Fitting a nanobody to a DUF192 protein

A surface built largely from loops poses an awkward chemical problem. Backbone groups, charged side chains and greasy patches lie close together, and a binder must cover the grease while compensating each polar group for the water it loses. Here the target is a DUF192 domain-containing protein from Comamonadaceae, and the binder is a nanobody. All structures and binding effects below are computed, and only experiments could confirm them.

Target sequence: MNLPRLILTLAESRIEALVARSEEDREQGLMECRSLGPDEGMLFVQDEAKEACFWMKDTPLDLSVAFIDEQGRILNVEDMEADSLESKCAAGPARYVLEMRLGWFGEHGIRAGDTIEGLPPLEGVTPPASPAAAA

Starting nanobody: QVQLVESGGGLVRPGGSLRLSCAASGSTLEEFLLGWYRQAPGKQRELVARIDVIGNTKYADSVKGRFTISRDNAKNAVYLQMNSLKPEDTAVYYCNAQRPGPGGEQYWGQGTQVTVSS

Predicted structure:
Amino acid sequence: MNLPRLILTLAESRIEALVARSEEDREQGLMECRSLGPDEGMLFVQDEAKEACFWMKDTPLDLSVAFIDEQGRILNVEDMEADSLESKCAAGPARYVLEMRLGWFGEHGIRAGDTIEGLPPLEGVTPPASPAAAA
Amino acid sequence: QVQLVESGGGLVRPGGSLRLSCAASGSTLEEFLLGWYRQAPGKQRELVARIDVIGNTKYADSVKGRFTISRDNAKNAVYLQMNSLKPEDTAVYYCNAQRPGPGGEQYWGQGTQVTVSS
């Protein structure tokens, strides 16, 4: 996997997350990844805030998933078994989704309502290669 | 491209029953999370019930024990059985099909009116 990495901070814990922003990178996700380090994860940056639903089809890792709103607040955390077709959904409009190894959030005392720091900007795709990039 | 068409709505007295149906065309629903949502005048659309690919269900608290969602992949359809209807169940009911995952496609029906009145 050749994705950008970011350092994120949740309470007093630091994690290193691969960032999936494009539609192609989001669809790939962790499907080819057979392991994560203890504080490694994947951050999905959605095109819009919505009550997204995720499953673990073709994903060979047991994961915990945090659904995160536009302000960086965790809406809910769900545990998901490798290859499961059970769907787990955000409790409200989520703009980010963070996948960590199973149990990571609980082991670090992190729950719904907690805030994550270091999230990438909410701007969508990078503007086209144009000299006039006005805000 | 999936098209969803609801049917089975109408006027019913309190305590009555209705069965809503949603038929899909353009693709099979086998890999879709299926749901029913409703919107009353002046209110936001809310989830009523959903059923995932393996049959796990979730219901809004206000309808638990009265409504039942089911799917029939062979008929490419999802249903909502509504029993013990109350005036507060009055709304437009929408069928929803959603492919799970980070970029999952989502489709909505045009809605069917359910009116519960004396």

Numbering runs sequentially along each chain, with no antibody scheme. Each step edits the baseline, meaning the best nanobody so far, and is compared with it.

What does Gln98→Val do in the binder's CDR3 loop, where the glutamine rests against target Cys53? Predicted affinity is lower. Valine makes no lasting contact, probably because it is too short and cannot hydrogen bond through its side chain.

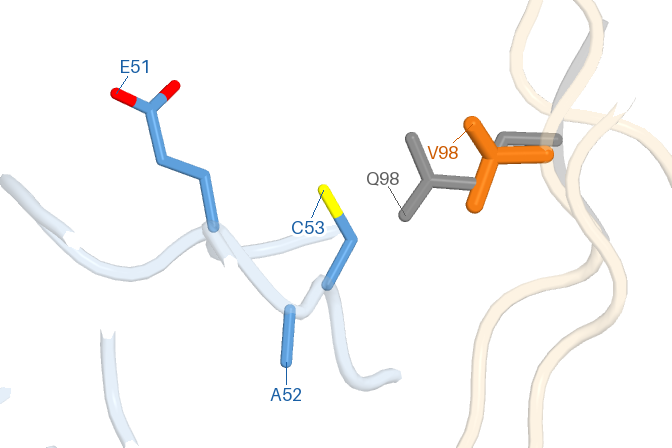
Gln98→Val near target Glu51, Ala52 and Cys53, with the old side chain gray, the new one orange and target residues blue. Each close-up shows one of several predicted models, with close polar atoms joined by dashes; only those that persist from model to model count as bonds in the text.

In CDR2, Asp52 hydrogen bonds to the backbone of target Ser87, so what follows from Asp52→Gly? The modelled interaction gets much weaker, and no reliable binding arrangement emerges. Removing the side chain may remove an anchor.

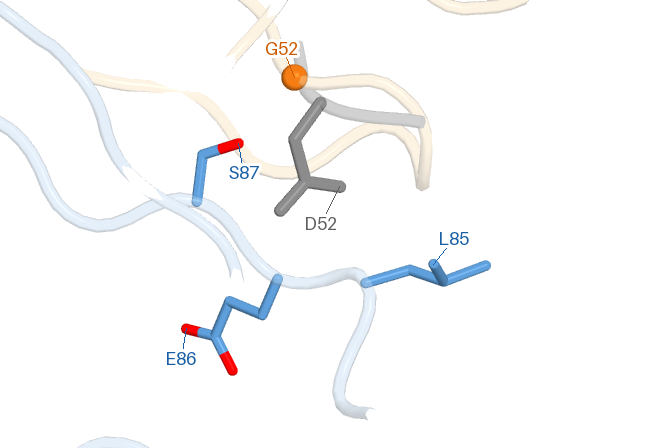
Asp52→Gly beside target Leu85, Glu86 and Ser87.

Can Asp52→Asn fill the same role at target Ser87? It scores far below the baseline, again without a trustworthy placement. Asparagine is nearly the same shape but neutral, which suggests that the charge matters.

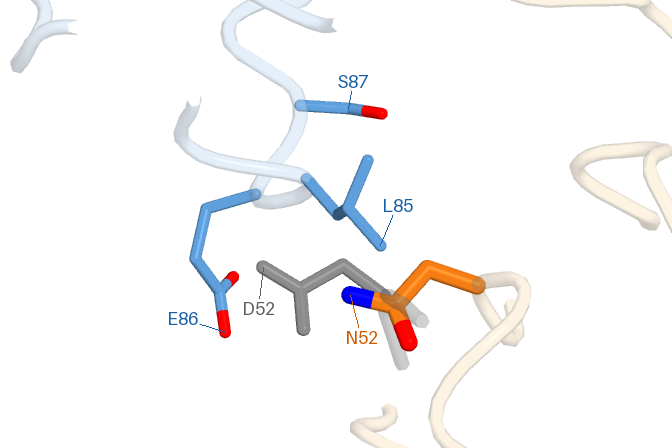
Asp52→Asn with target Leu85, Glu86 and Ser87.

How about Asp52→Glu, which offers target Ser87 the same charge on a longer arm? Predicted affinity is much lower. Glutamate still bonds to that backbone and adds side-chain contact, but binder Arg50 loses target Cys89. The extra length may disturb the surrounding fit.

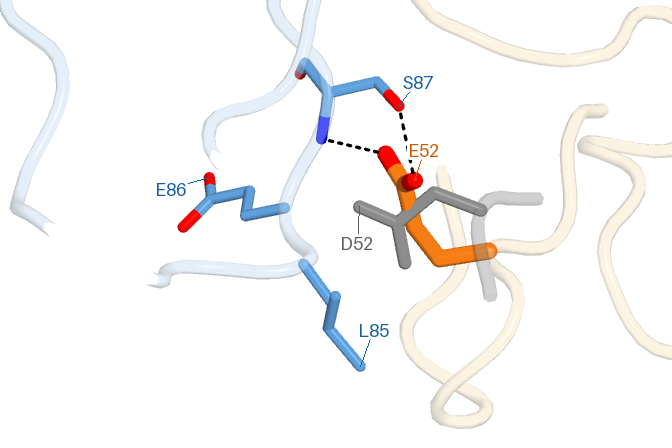
Asp52→Glu facing target Leu85, Glu86 and Ser87.

What comes of Leu33→Val + Pro102→Tyr? Leu33, in CDR1, touches target Cys53, while Pro102, in CDR3, lies against target Arg26, Phe44 and Phe54 and bonds through its backbone to Gln46. The modelled interaction gets stronger, and this becomes the baseline.

Val33 keeps its contact. Tyr102 bonds to the backbone of target Arg21 and Val45 and packs against them, Ser22, Phe44 and Gln46. Binder Tyr37 and Gln98 also gain hydrogen bonds to target Glu51. A ring with a polar tip plausibly suits this mixed surface, but neither edit can be credited alone.

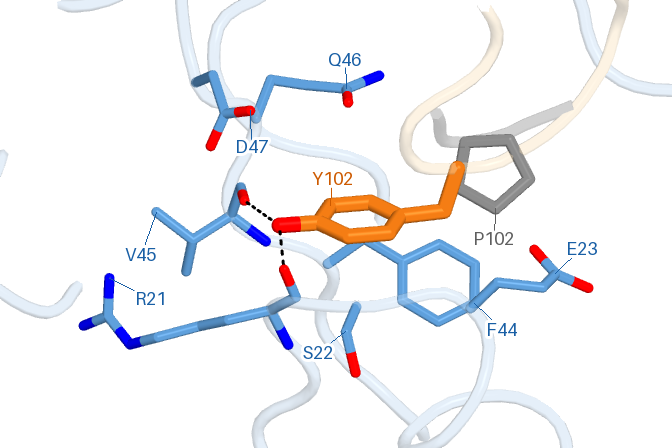
Pro102→Tyr among target Arg21, Ser22, Phe44, Val45 and Gln46.

Where does Gln98→Glu + Gly101→Arg lead? Gln98 now bonds to the backbone of target Glu51 and Cys53, and Gly101 pairs backbone to backbone with that cysteine. The combination is predicted to be very damaging. Glu98 loses the Glu51 bond, and Arg101 only grazes target residues 53 to 55. Either lost bond could contribute.

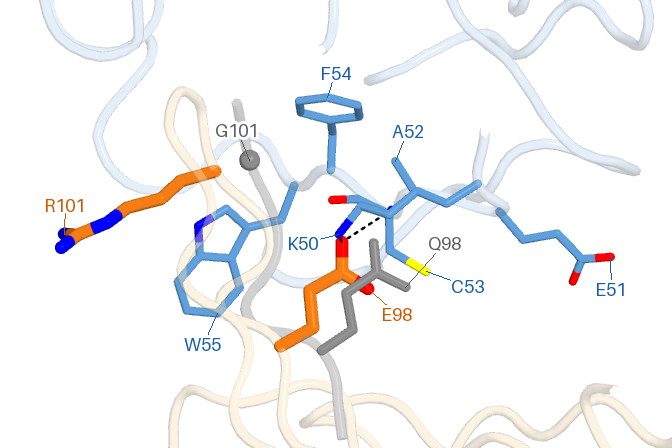
Gln98→Glu + Gly101→Arg along target Glu51 to Trp55.

How does CDR2 take Asp52→Lys + Ile54→Arg, replacing the bond to target Ser87 and the isoleucine's packing on target Leu85 and Glu86? The pair scores far below the baseline and has no dependable placement. Reversing the charge at 52 could be enough to explain this, so the arginine's effect is unknown.

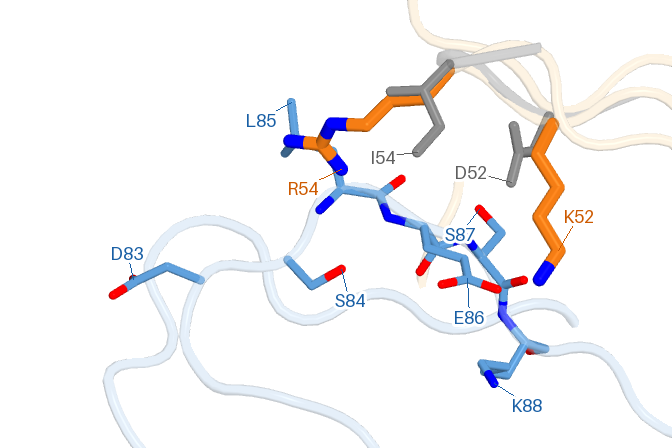
Asp52→Lys + Ile54→Arg, overlaid on the earlier design's pose, near target Leu85, Glu86 and Ser87.

What about Ile54→Val, one carbon smaller, against target Leu85 and Glu86? It is predicted to be tolerated, scoring about level with the baseline, which keeps isoleucine. Valine covers the same two residues, so that carbon seems dispensable.

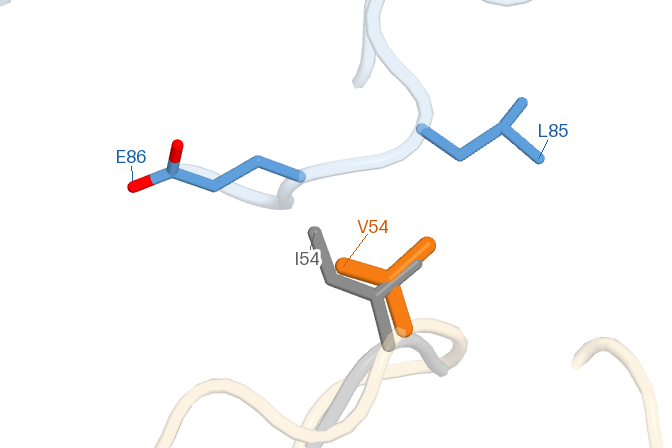
Ile54→Val against target Leu85 and Glu86.

CDR1's Glu31 leans on target Trp55 and forms a salt bridge with target Lys57, so how does Glu31→Asn fare? Predicted affinity is lower. Asparagine holds neither contact, presumably lacking both the reach and the charge.

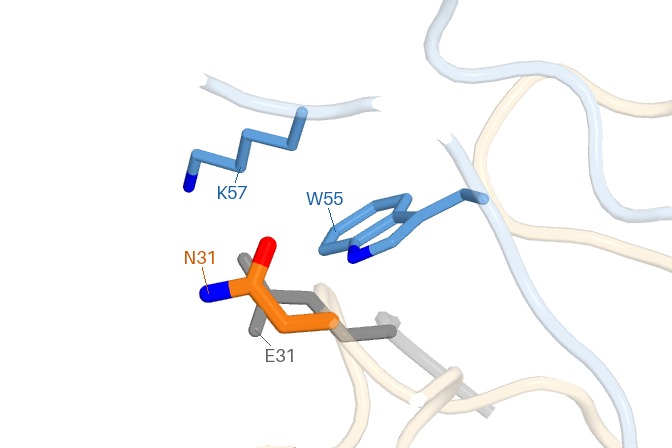
Glu31→Asn near target Trp55 and Lys57.

Does Asn56→Ser matter, at a CDR2 position that only brushes target Glu86? The modelled interaction is essentially unchanged, and the edit is not kept. Serine is just as marginal a contact, so there is probably little to gain or lose.

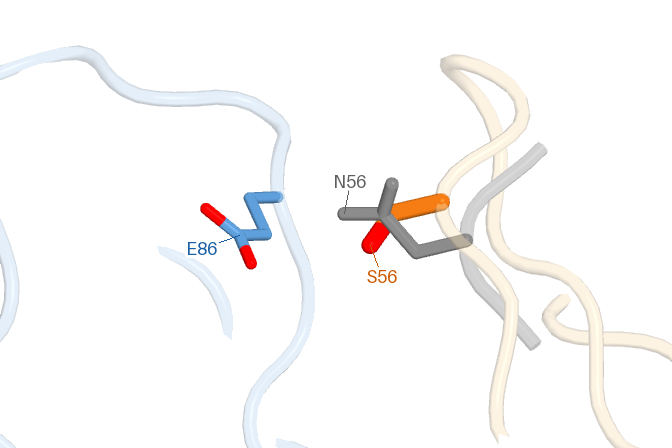
Asn56→Ser beside target Glu86.

What happens with Arg50→Lys + Pro100→Glu? In CDR2, Arg50 forms a salt bridge with target Glu51 and touches Cys89, while CDR3's Pro100 sits on target Phe54 and Trp55. Predicted affinity is far lower, with no convincing complex. A charge against aromatic rings may be costly, as may losing arginine's broad tip, but the two cannot be separated.

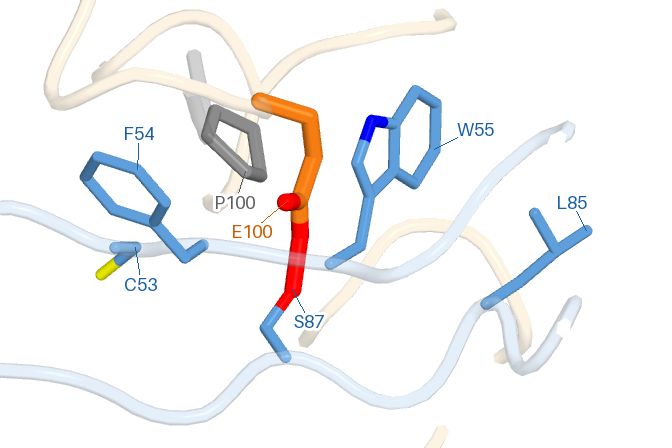
Pro100→Glu near target Cys53, Phe54 and Trp55.

Arg50 and Gln98 both make polar contacts with target Glu51, so what does Arg50→Thr + Gln98→Leu do? The modelled interaction gets much weaker. The nanobody shifts, Thr50 scarcely reaches target Cys89, and Leu98 packs along target residues 51 to 53 without hydrogen bonds. Covering Glu51 while removing its polar partners is a likely cost.

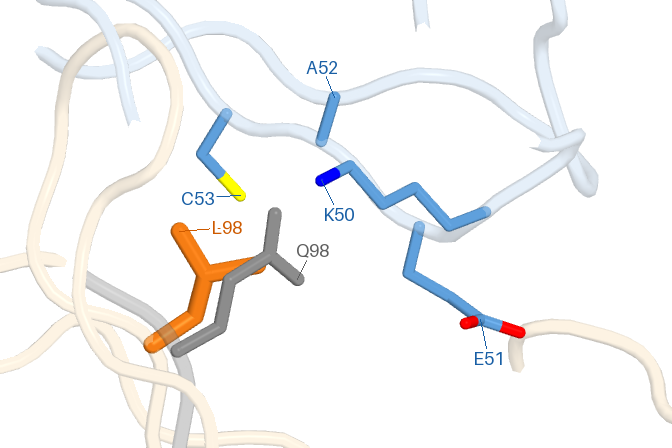
Gln98→Leu alongside target Lys50, Glu51, Ala52 and Cys53.

And Gln106→Met, where the CDR3 glutamine hardly meets target Lys50? This is predicted to be advantageous and joins the baseline. Methionine packs against the lysine, probably favoring the hydrocarbon stem beneath its charge, and binder Arg50 gains contact with target Cys53.

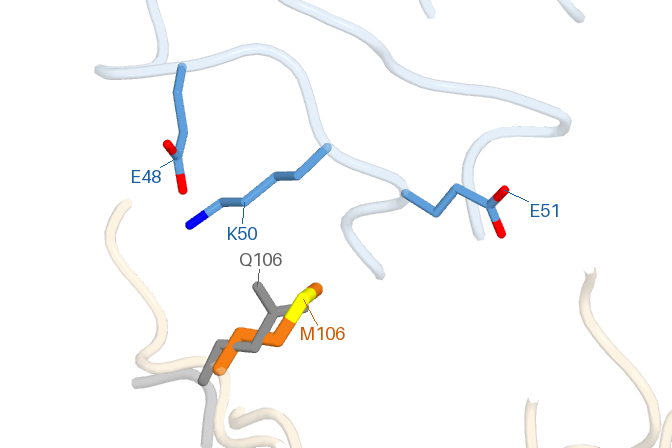
Gln106→Met with target Glu48, Lys50 and Glu51.

How does Asp52→His alter the contact with the backbone of target Ser87? It scores far below the baseline. The nanobody moves, and histidine only skims target Ser87 and Cys89. A bulky, mostly neutral ring appears unable to reproduce aspartate's bond.

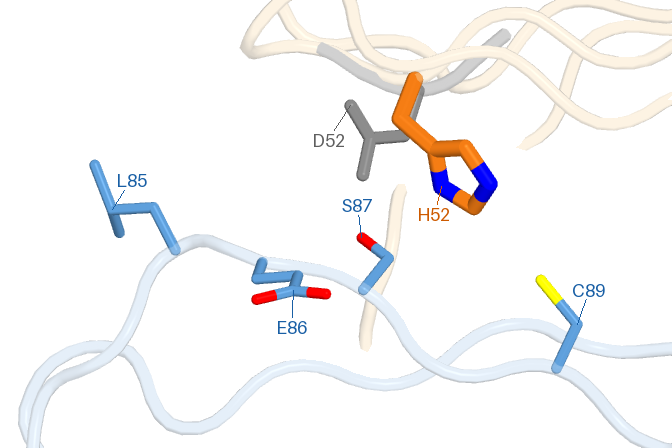
Asp52→His near target Glu86, Ser87 and Cys89.

What is the effect of Gln98→Asn + Tyr102→Phe? Gln98 has its bonds to target Glu51 and Cys53, and in the current model Tyr102 rests on target Phe44 and Phe54. Predicted affinity is lower. Asn98 bonds only to Glu51, Phe102 keeps the aromatic contacts and also reaches target residues 21 to 23, and the salt bridges from binder Glu31 and Arg50 disappear. The shorter amide, the missing hydroxyl or both could be responsible.

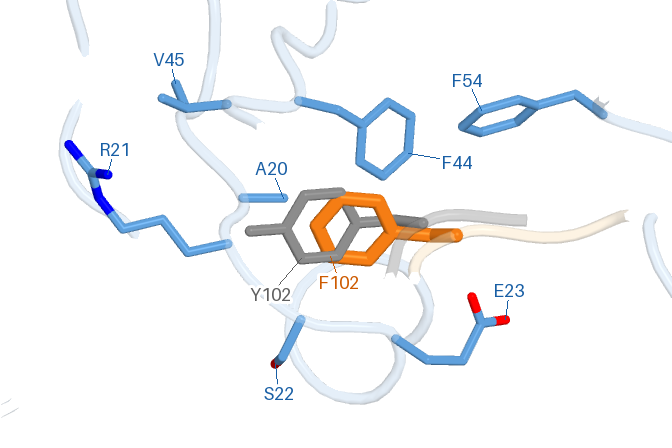
Tyr102→Phe among target Arg21, Ser22, Glu23, Phe44 and Phe54.

What does Gly101→Val do where the glycine pairs with the backbone of target Cys53? The modelled interaction gets stronger, and the baseline takes up the edit. Valine gives up that pairing and packs on target Glu23, while binder Pro100 and Tyr102 gain backbone bonds to target Trp55 and Glu23 respectively. The branched residue may settle the loop into a better-fitting shape.

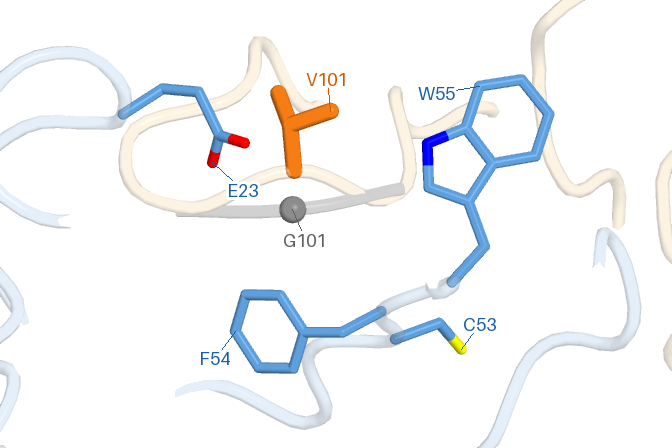
Gly101→Val near target Glu23, Cys53, Phe54 and Trp55.

How does Gln98→Glu behave alone, replacing the amide that bonds to target Glu51 and Cys53? It is predicted to be very damaging. The Cys53 bond survives, but the Glu51 bond goes, as do the contacts of binder Val101 and Tyr102 with target Glu23. Glutamate cannot donate a hydrogen bond to a backbone carbonyl, and it may repel Glu51. This could also account for the earlier result with Arg101.

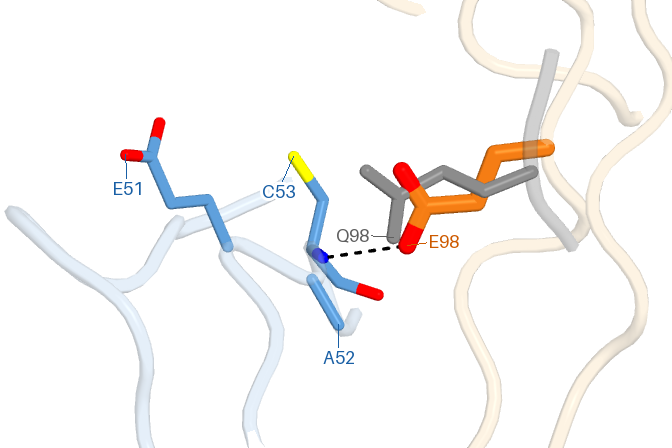
Gln98→Glu beside target Glu51, Ala52 and Cys53.

What of Asp52→Leu, a similarly branched but nonpolar partner for target Ser87? Predicted affinity is much lower. Leucine touches the serine without bonding to it, and CDR3 contacts rearrange, bringing binder Glu105 near the like charge of target Glu23. Shape alone seems insufficient.

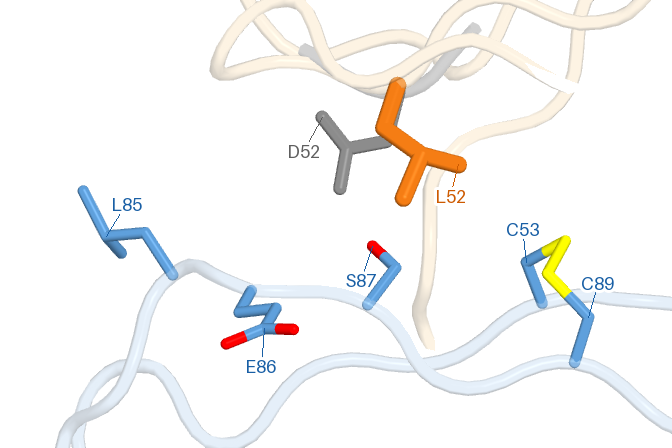
Asp52→Leu with target Leu85, Glu86, Ser87 and Cys89.

The best design carries Leu33→Val + Gly101→Val + Pro102→Tyr + Gln106→Met. Its predicted affinity is much higher than the starting nanobody's, and its interface is modelled with confidence.

Final nanobody: QVQLVESGGGLVRPGGSLRLSCAASGSTLEEFVLGWYRQAPGKQRELVARIDVIGNTKYADSVKGRFTISRDNAKNAVYLQMNSLKPEDTAVYYCNAQRPVYGGEMYWGQGTQVTVSS

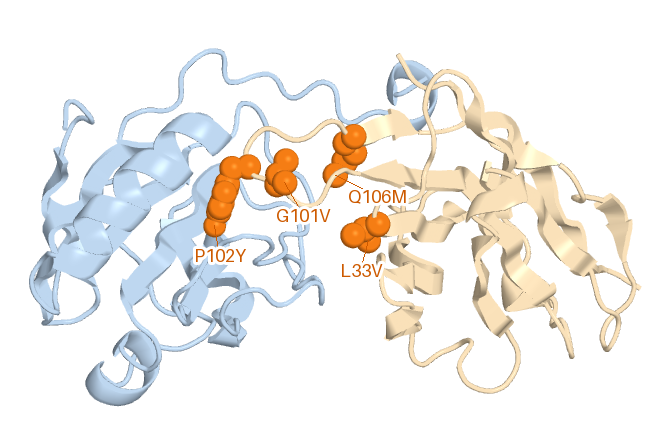
The final complex, with the target pale blue, the binder pale orange and side chains that differ from the start as orange spheres.

For this target, the predictions favor precisely sized polar groups. Binder position 52 wants aspartate against the backbone of target Ser87, and 98 wants glutamine, long enough to bond to the backbone of both target Glu51 and Cys53. Binder Glu31 supplies the charge for target Lys57. Binder Arg50, paired with target Glu51, and Pro100, on target Phe54 and Trp55, look worth keeping, though neither was changed alone.

Around these, the predictions favor nonpolar packing: valine at binder 101 on target Glu23, methionine at 106 on target Lys50, and isoleucine or valine at 54 on target Leu85. Binder Val33 and Tyr102 are supported as a pair, with the tyrosine finally lying against target Arg26, Phe44, Phe54 and Val97 and bonding to Glu23 and Glu99. Binder position 56 accepts asparagine or serine. The changes to avoid are replacing Asp52, even with a close relative, making position 98 acidic or nonpolar, and giving up the acid at 31.